Q: The target is a PRC-barrel domain-containing protein from Methylobacteriaceae: MSDAHMTSAPSHPFIESSRVEGTAVYDANGKQIGVIKRLVIEKVNGNVAYAVTSFRKFIGGSSESHTIPWSYLHYDLGLQGYRTNITEEQLHNAPEFSRRDDHLISGQEWELLAEYYAGPL

The starting nanobody, numbered sequentially along its chain, is: DVQLVESGGGLVQPGGSLRLSCAASESIAGIRLLAWYRQGPGEQRELVAVISSRGITAYADSVKGRFTISRDNAKNMVYLLMSNLRPEDTAVYYCNRLGRTPWGQGTQVTVSS

Backbone model:
């Protein structure tokens, strides 16, 4: 049977949350574009809902915080970090509440953000 | 493809109310996110309010509790109801698909003390 997708399983399926903080984020081409600053965990069920991530702006050279739904960050064994298909354009146009470092987003804001990153209709 | 045309701006006194309208050239029923932005004199354009196709809304902190975004898919309209207006709300207001469509001419709101 073909197993063409069976190339990268984690050698250890768990990671401590403190180790996720500071882990690099890479774009689809394998270029580092940011780092995870912290995780936000659903209080009741314990699931990671999103990560607050610092992305480097090309223009100006500064970094910018972005709230990224966890489902858009995928661990890549080869890179030893998280890969995302989120584009610079999507980050640039993200709702302002998702770009504040100190903002814990509401359930309604969360739903909006999930729709945003799912793309235009 | 879709054109969004803003209207309803004007001069109002502080504490007053105003409703902005955004007319779409095509059906908005399938458009996931629609938003109002504003740009004050010498300021960067800022997101004021956003509404999803399911009616979920979010607002900038500066306008929360005073402004209400709504959409009427049957009429292909998006609205921004502004109440308790303040001089700092003076700006050109724009309707957009979260920066994904060309910016229109906007509609000027002036709150004069």
């Amino acid at each position: 049977m073909s197993d063409a997708h069976m190339t990268s399983a984690p050698s250890h399926p768990f990671i401590e949350s403190s180790r996720v903080e500071g882990t690099a984020v890479y774009d689809a081409n394998g270029k580092q574009i940011g780092v995870i600053k912290r995780l936000v965990i659903e209080k009741v069920n314990g699931n990671v809902a999103y990560a607050v991530t610092s992305f480097r702006k090309f223009i100006g050279g500064s970094s910018e915080s972005h709230t990224i739904p966890w489902s858009y960050l995928h661990y890549d064994l080869g890179l030893q970090g998280y890969r995302t298909n989120i584009t610079e354009e999507q980050l640039h146009n993200a709702p302002e509440f998702s770009r504040r470092d100190d903002h814990l987003i509401s359930g309604q804001e969360w739903e909006l953000l999930a729709e945003y990153y799912a793309g235009p209709l | 493809d879709v054109q969004l045309v803003e209207s309803g701006g004007g001069l109002v006194q502080p504490g007053g109310s105003l409703r902005l309208s955004c007319a779409a050239s095509e059906s908005i029923a399938g458009i996931r996110l629609l938003a109002w932005y504003r740009q004050g004199p010498g300021e960067q354009r800022e997101l004021v309010a956003v509404i999803s196709s399911r009616g979920i809304t979010a607002y900038a902190d500066s306008v929360k509790g005073r402004f209400t975004i709504s959409r009427d898919n049957a009429k292909n309209m998006v609205y921004l109801l502004m109440s308790n207006l303040r001089p700092e709300d003076t700006a050109v207001y724009y309707c957009n698909r979260l920066g994904r469509t060309p910016w229109g001419q906007g509609t000027q709101v002036t709150v004069s003390s």

A: All structures and binding outcomes here are computed predictions, not measurements.

Q: Is the nanobody with I56R predicted to be a poorer binder than the starting design?

A: Yes, a poorer binder. In CDR2, I56 rests against target Q108, E111 and L112. The arginine candidate has no reliable pose, so perhaps this spot prefers a compact hydrophobic group despite the nearby acid.

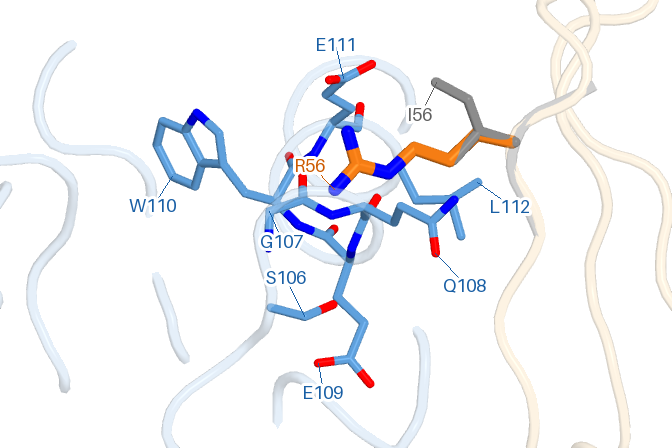
I56R overlaid on the earlier pose, with the old side chain gray, the new one orange, and target residues including Q108, E111 and L112 blue. Throughout, dashed lines are the polar contacts of just the one model drawn; only those that persist from model to model count as bonds in the text.

Q: True or false: R32Y would outperform the starting design in predicted binding.

A: False, it would underperform. R32 in CDR1 hydrogen-bonds to the target's G119 backbone and touches L121. A rigid ring may be unable to copy that arrangement, though its placement is uncertain.

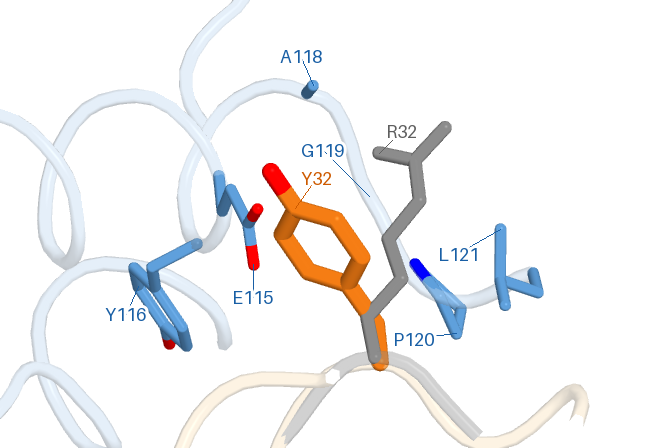
R32Y overlaid on the earlier pose, near target G119 and L121.

Q: In modelled binding, is L33P an improvement or a regression?

A: A regression. L33 in CDR1 lies against target Y116. Proline yields no dependable pose, possibly because it shortens the side chain's reach and constrains the backbone.

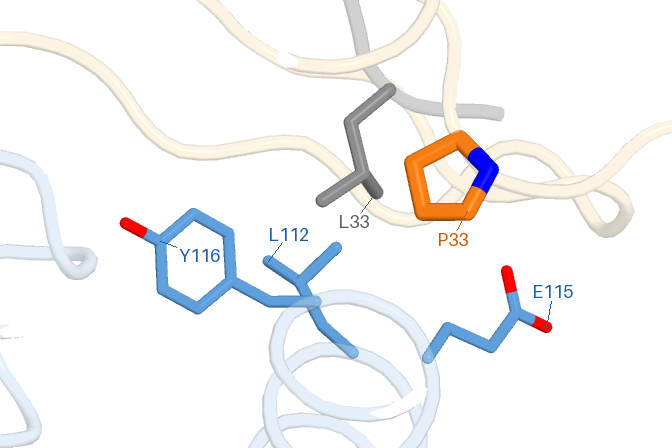
L33P beside target L112, E115 and Y116.

Q: Is S53G+I56D expected to bind more poorly?

A: Yes, more poorly, and with no clear docking position. In CDR2, S53 only grazes target E115, while I56 sits against Q108, E111 and L112. Aspartate could repel the target's acids and glycine could loosen the loop, but their effects cannot be separated.

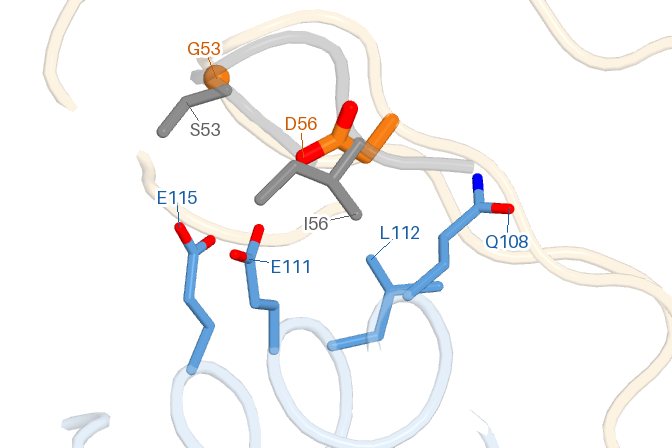
S53G+I56D with target Q108, E111, L112 and E115.

Q: True or false: L33I is predicted to beat the starting design.

A: False, it falls short. Isoleucine is hydrophobic too, yet leucine's contact with target Y116 gives way to an uncertain pose. Shape seems to matter here, since isoleucine branches closer to the backbone.

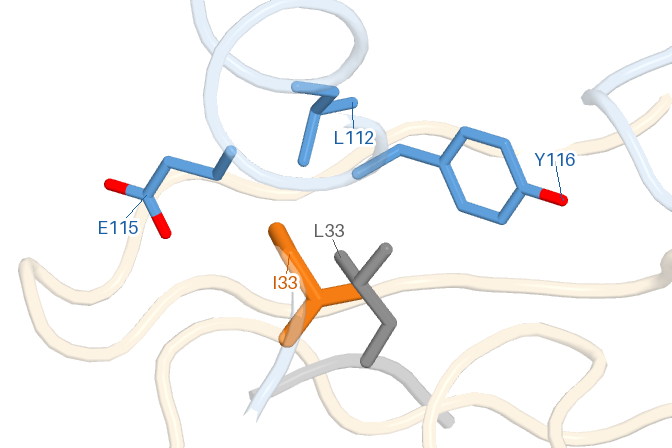
L33I near target L112, E115 and Y116.

Q: Is L33K a predicted improvement or regression?

A: A regression, with no trustworthy pose. Lysine puts a charge where leucine meets target Y116, and shielding that charge from water may be costly.

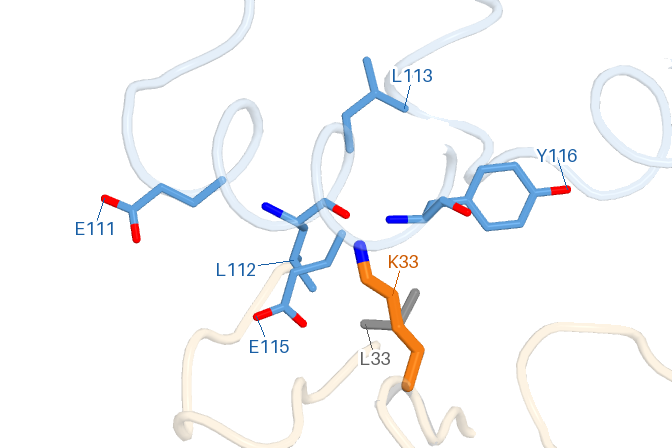
L33K overlaid on the earlier pose, beside target L112, E115 and Y116.

Q: Is R54S+I56T modelled as a poorer binder?

A: Yes, a poorer one. It removes the CDR2 arginine that forms salt bridges with target E111 and E115, and makes binder position 56 smaller and more polar. Either could hurt, and the new contacts are unresolved.

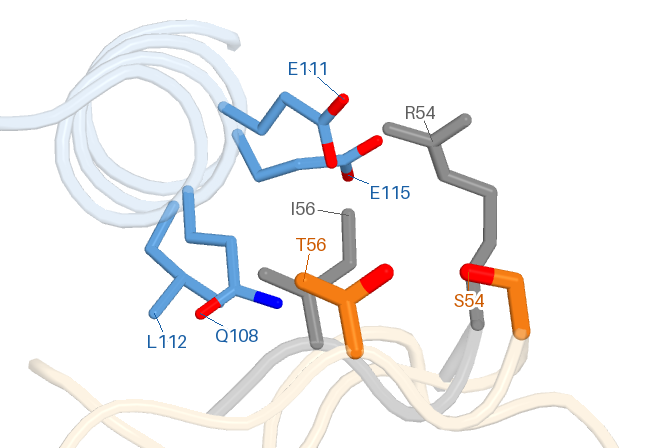
R54S+I56T with target Q108, E111, L112 and E115.

Q: True or false: L98G would outperform the starting design in predicted binding.

A: True, and it becomes the best design so far. L98 in CDR3 presses on target Y116, which glycine hardly reaches. Elsewhere, binder L33 gains contact with target L112, and framework Y37 meets target N93 and hydrogen-bonds to its backbone, although binder R54 loses its bridge to E115. Removing bulk may let the nanobody settle differently.

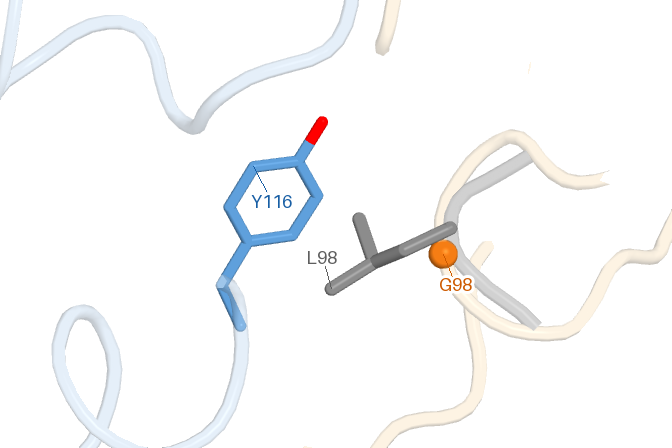
L98G beside target Y116, with the old binder overlaid on the new pose.

Q: With L98G carried forward, does the binder replacement R100Y improve or worsen predicted binding?

A: Neither; it performs on par and is not kept. This CDR3 arginine touches target P120. Tyrosine lies against Q90, G119 and P120 and hydrogen-bonds to Q90 and the Y116 backbone. These richer contacts do not explain the tie.

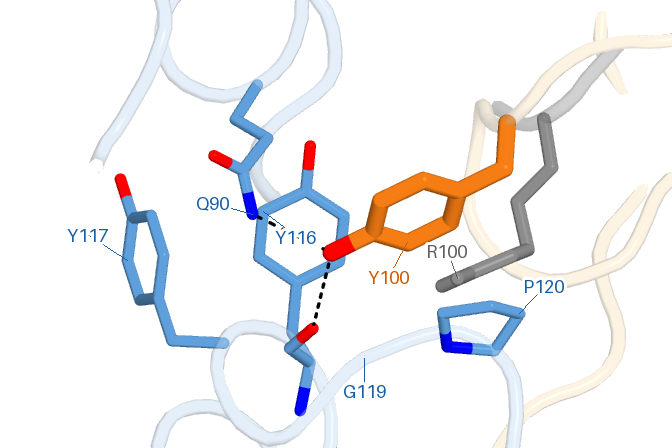
Binder R100Y among target Q90, Y116, G119 and P120.

Q: Is R32V expected to be a poorer binder than the best design so far?

A: Yes, far poorer. Binder R32 now leans on target L121, and the valine candidate cannot be placed reliably. A short, beta-branched side chain may lack the reach or disturb CDR1.

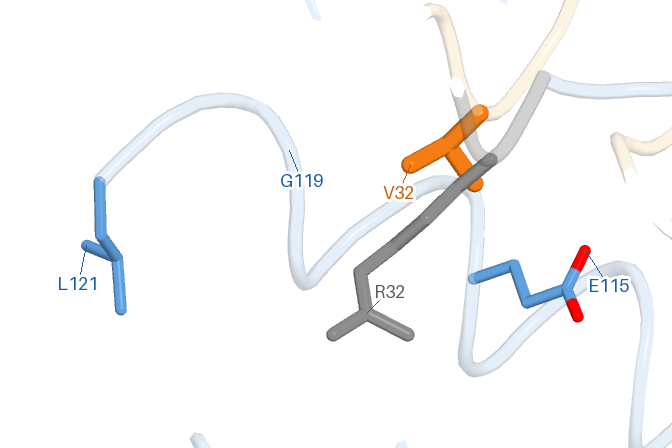
R32V near target E115, G119 and L121.

Q: True or false: T57K would come out ahead in modelled binding.

A: False, the two would roughly tie, so T57 stays. Both threonine and lysine merely brush target L112, suggesting that this CDR2 side chain contributes little.

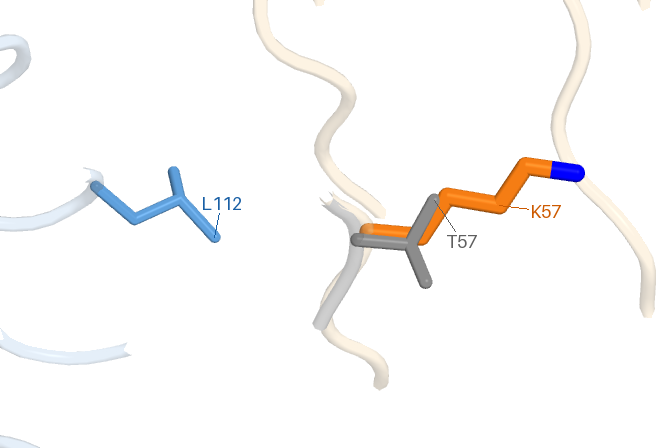
T57K beside target L112.

Q: Is G98N an improvement or a regression in predicted binding?

A: A regression. Unlike glycine, asparagine fits against target Y116 and G119 and hydrogen-bonds to the Y116 backbone, but binder L33 loses contact with target L112. Filling this space may cost more in overall fit than it gains locally.

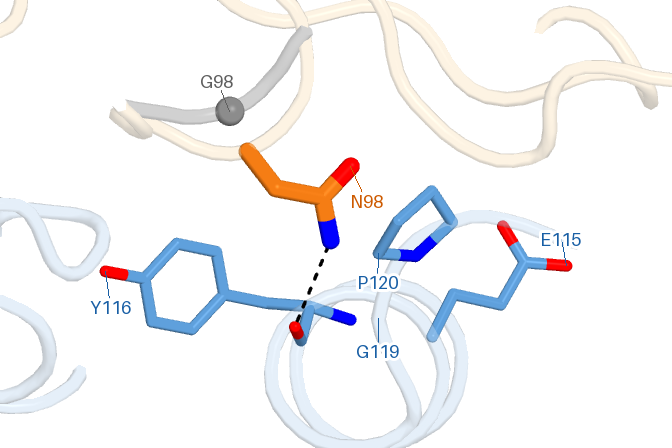
G98N near target Y116 and G119.

Q: Is G30T+R100Y predicted to bind more poorly?

A: No, it is predicted to bind better, and both replacements join L98G. Tyrosine again extends arginine's contact with target P120 to Q90, G119 and the Y116 backbone. In CDR1, G30 skims target L121, while threonine has no consistent partner. Since R100Y alone ties, G30T appears to matter, by itself or in combination, but the contacts do not show how.

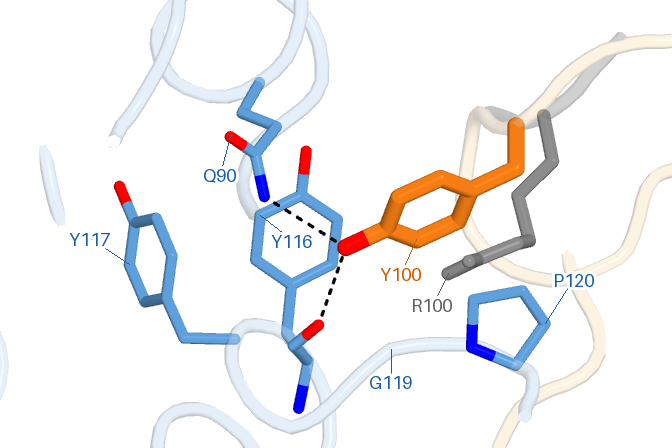
The R100Y replacement with target Q90, Y116, G119 and P120.

Q: True or false: R32L is expected to outperform the best design so far.

A: False, they are about level, and R32 stays. Here arginine touches target E115 and hydrogen-bonds to the G119 and L121 backbones. Leucine keeps only the E115 contact, but new hydrogen bonds from binder S53 to target E115 and from the binder's G98 backbone to target Y116 may compensate.

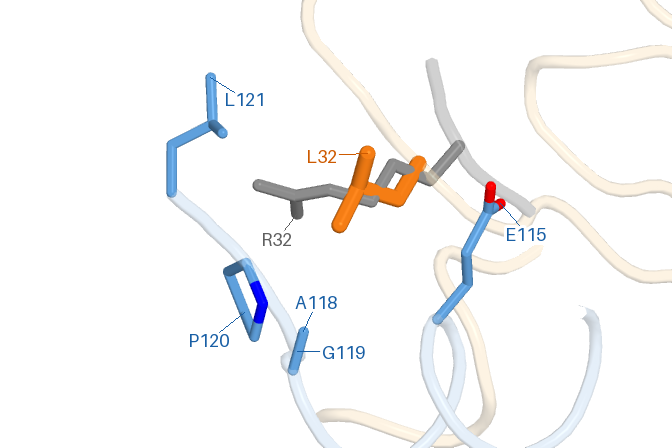
R32L near target E115, G119 and L121.

Q: In modelled binding, is Y100F a step forward or back?

A: A step back. Phenylalanine still meets target G119 and P120, but loses the packing against Q90 and the hydrogen bonds to Q90 and the Y116 backbone. Binder R32 also loses its bond to target G119. Tyrosine's hydroxyl therefore seems valuable, even though the candidate sheds a like-charge approach between binder K64 and target R100.

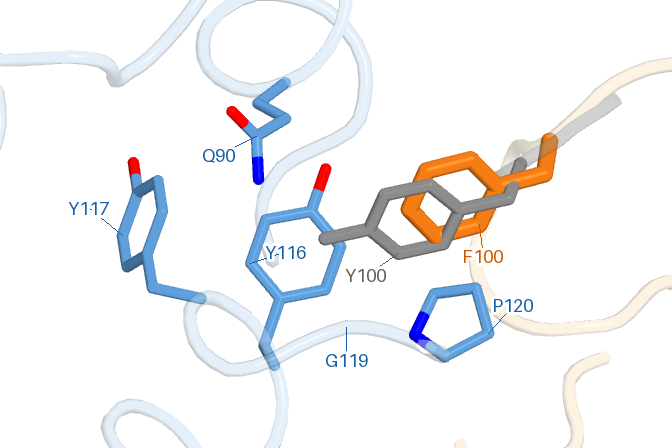
Y100F among target Q90, Y116, G119 and P120.

Q: Is S52N predicted to be a poorer binder?

A: No, a far better one, and it is carried forward. S52 in CDR2 scarcely reaches target L112 and E115. Asparagine nestles against both and hydrogen-bonds to E111 and E115. Its longer reach and amide donor group probably suit these two acids, a helical turn apart.

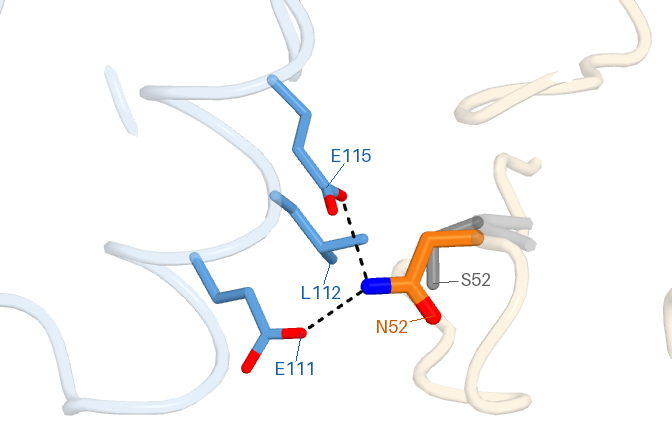
S52N beside target E111, L112 and E115.

Q: True or false: N52K would outperform that design in predicted binding.

A: False, it would do far worse, so N52 stays. Asparagine's bonds to target E111 and E115 give way to an unresolved pose. Lysine's charge complements the acids, so the likelier problem is its length or hydrogen-bonding geometry.

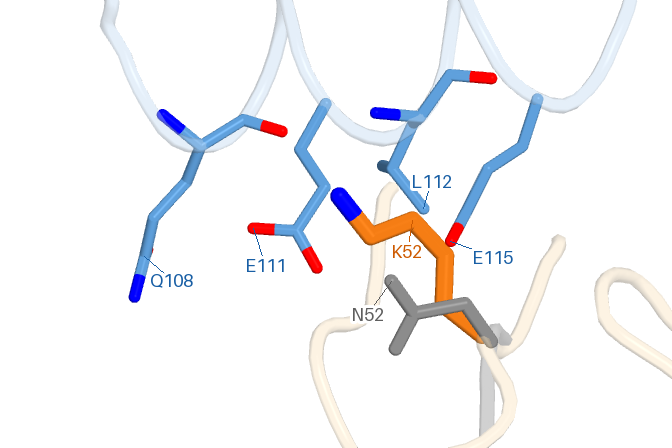
N52K overlaid on the earlier pose, near target E111, L112 and E115.

Q: Which design is best overall?

A: The one carrying G30T+S52N+L98G+R100Y, which has a confidently modelled interface and is predicted to bind far better than the start: DVQLVESGGGLVQPGGSLRLSCAASESIATIRLLAWYRQGPGEQRELVAVINSRGITAYADSVKGRFTISRDNAKNMVYLLMSNLRPEDTAVYYCNRGGYTPWGQGTQVTVSS

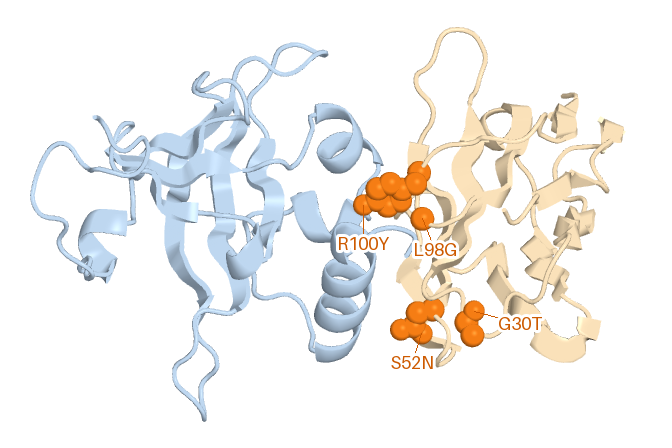
The whole final complex, with the target pale blue, the binder pale orange and side chains that differ from the start as orange spheres.

Q: What does this target want from a binder?

A: Along the target helix bearing E111, L112, E115 and Y116, the predictions favor a close fit: a compact amide at binder position 52, leucine at 33 and isoleucine at 56. Binder R54 adds a salt bridge to E111, though it is never replaced alone. In CDR3 they favor glycine at 98, apparently to leave room, and tyrosine at 100, paired with T30 in CDR1, to bond with target Q90 and the Y116 backbone. Binder position 32 accepts arginine or leucine.

Untested contacts complete the interface, including binder Y37 and G99 with target N93, binder A58 with target F97, binder R97 with target P120, and binder D61 with target R100.

The predictions disfavor lysine at binder position 52, valine or tyrosine at 32, proline, isoleucine or lysine at 33, arginine at 56, leucine or asparagine at 98, and phenylalanine at 100. Overall, they favor side chains of suitable size and hydrogen-bonding geometry over simply adding positive charge near the target's acids.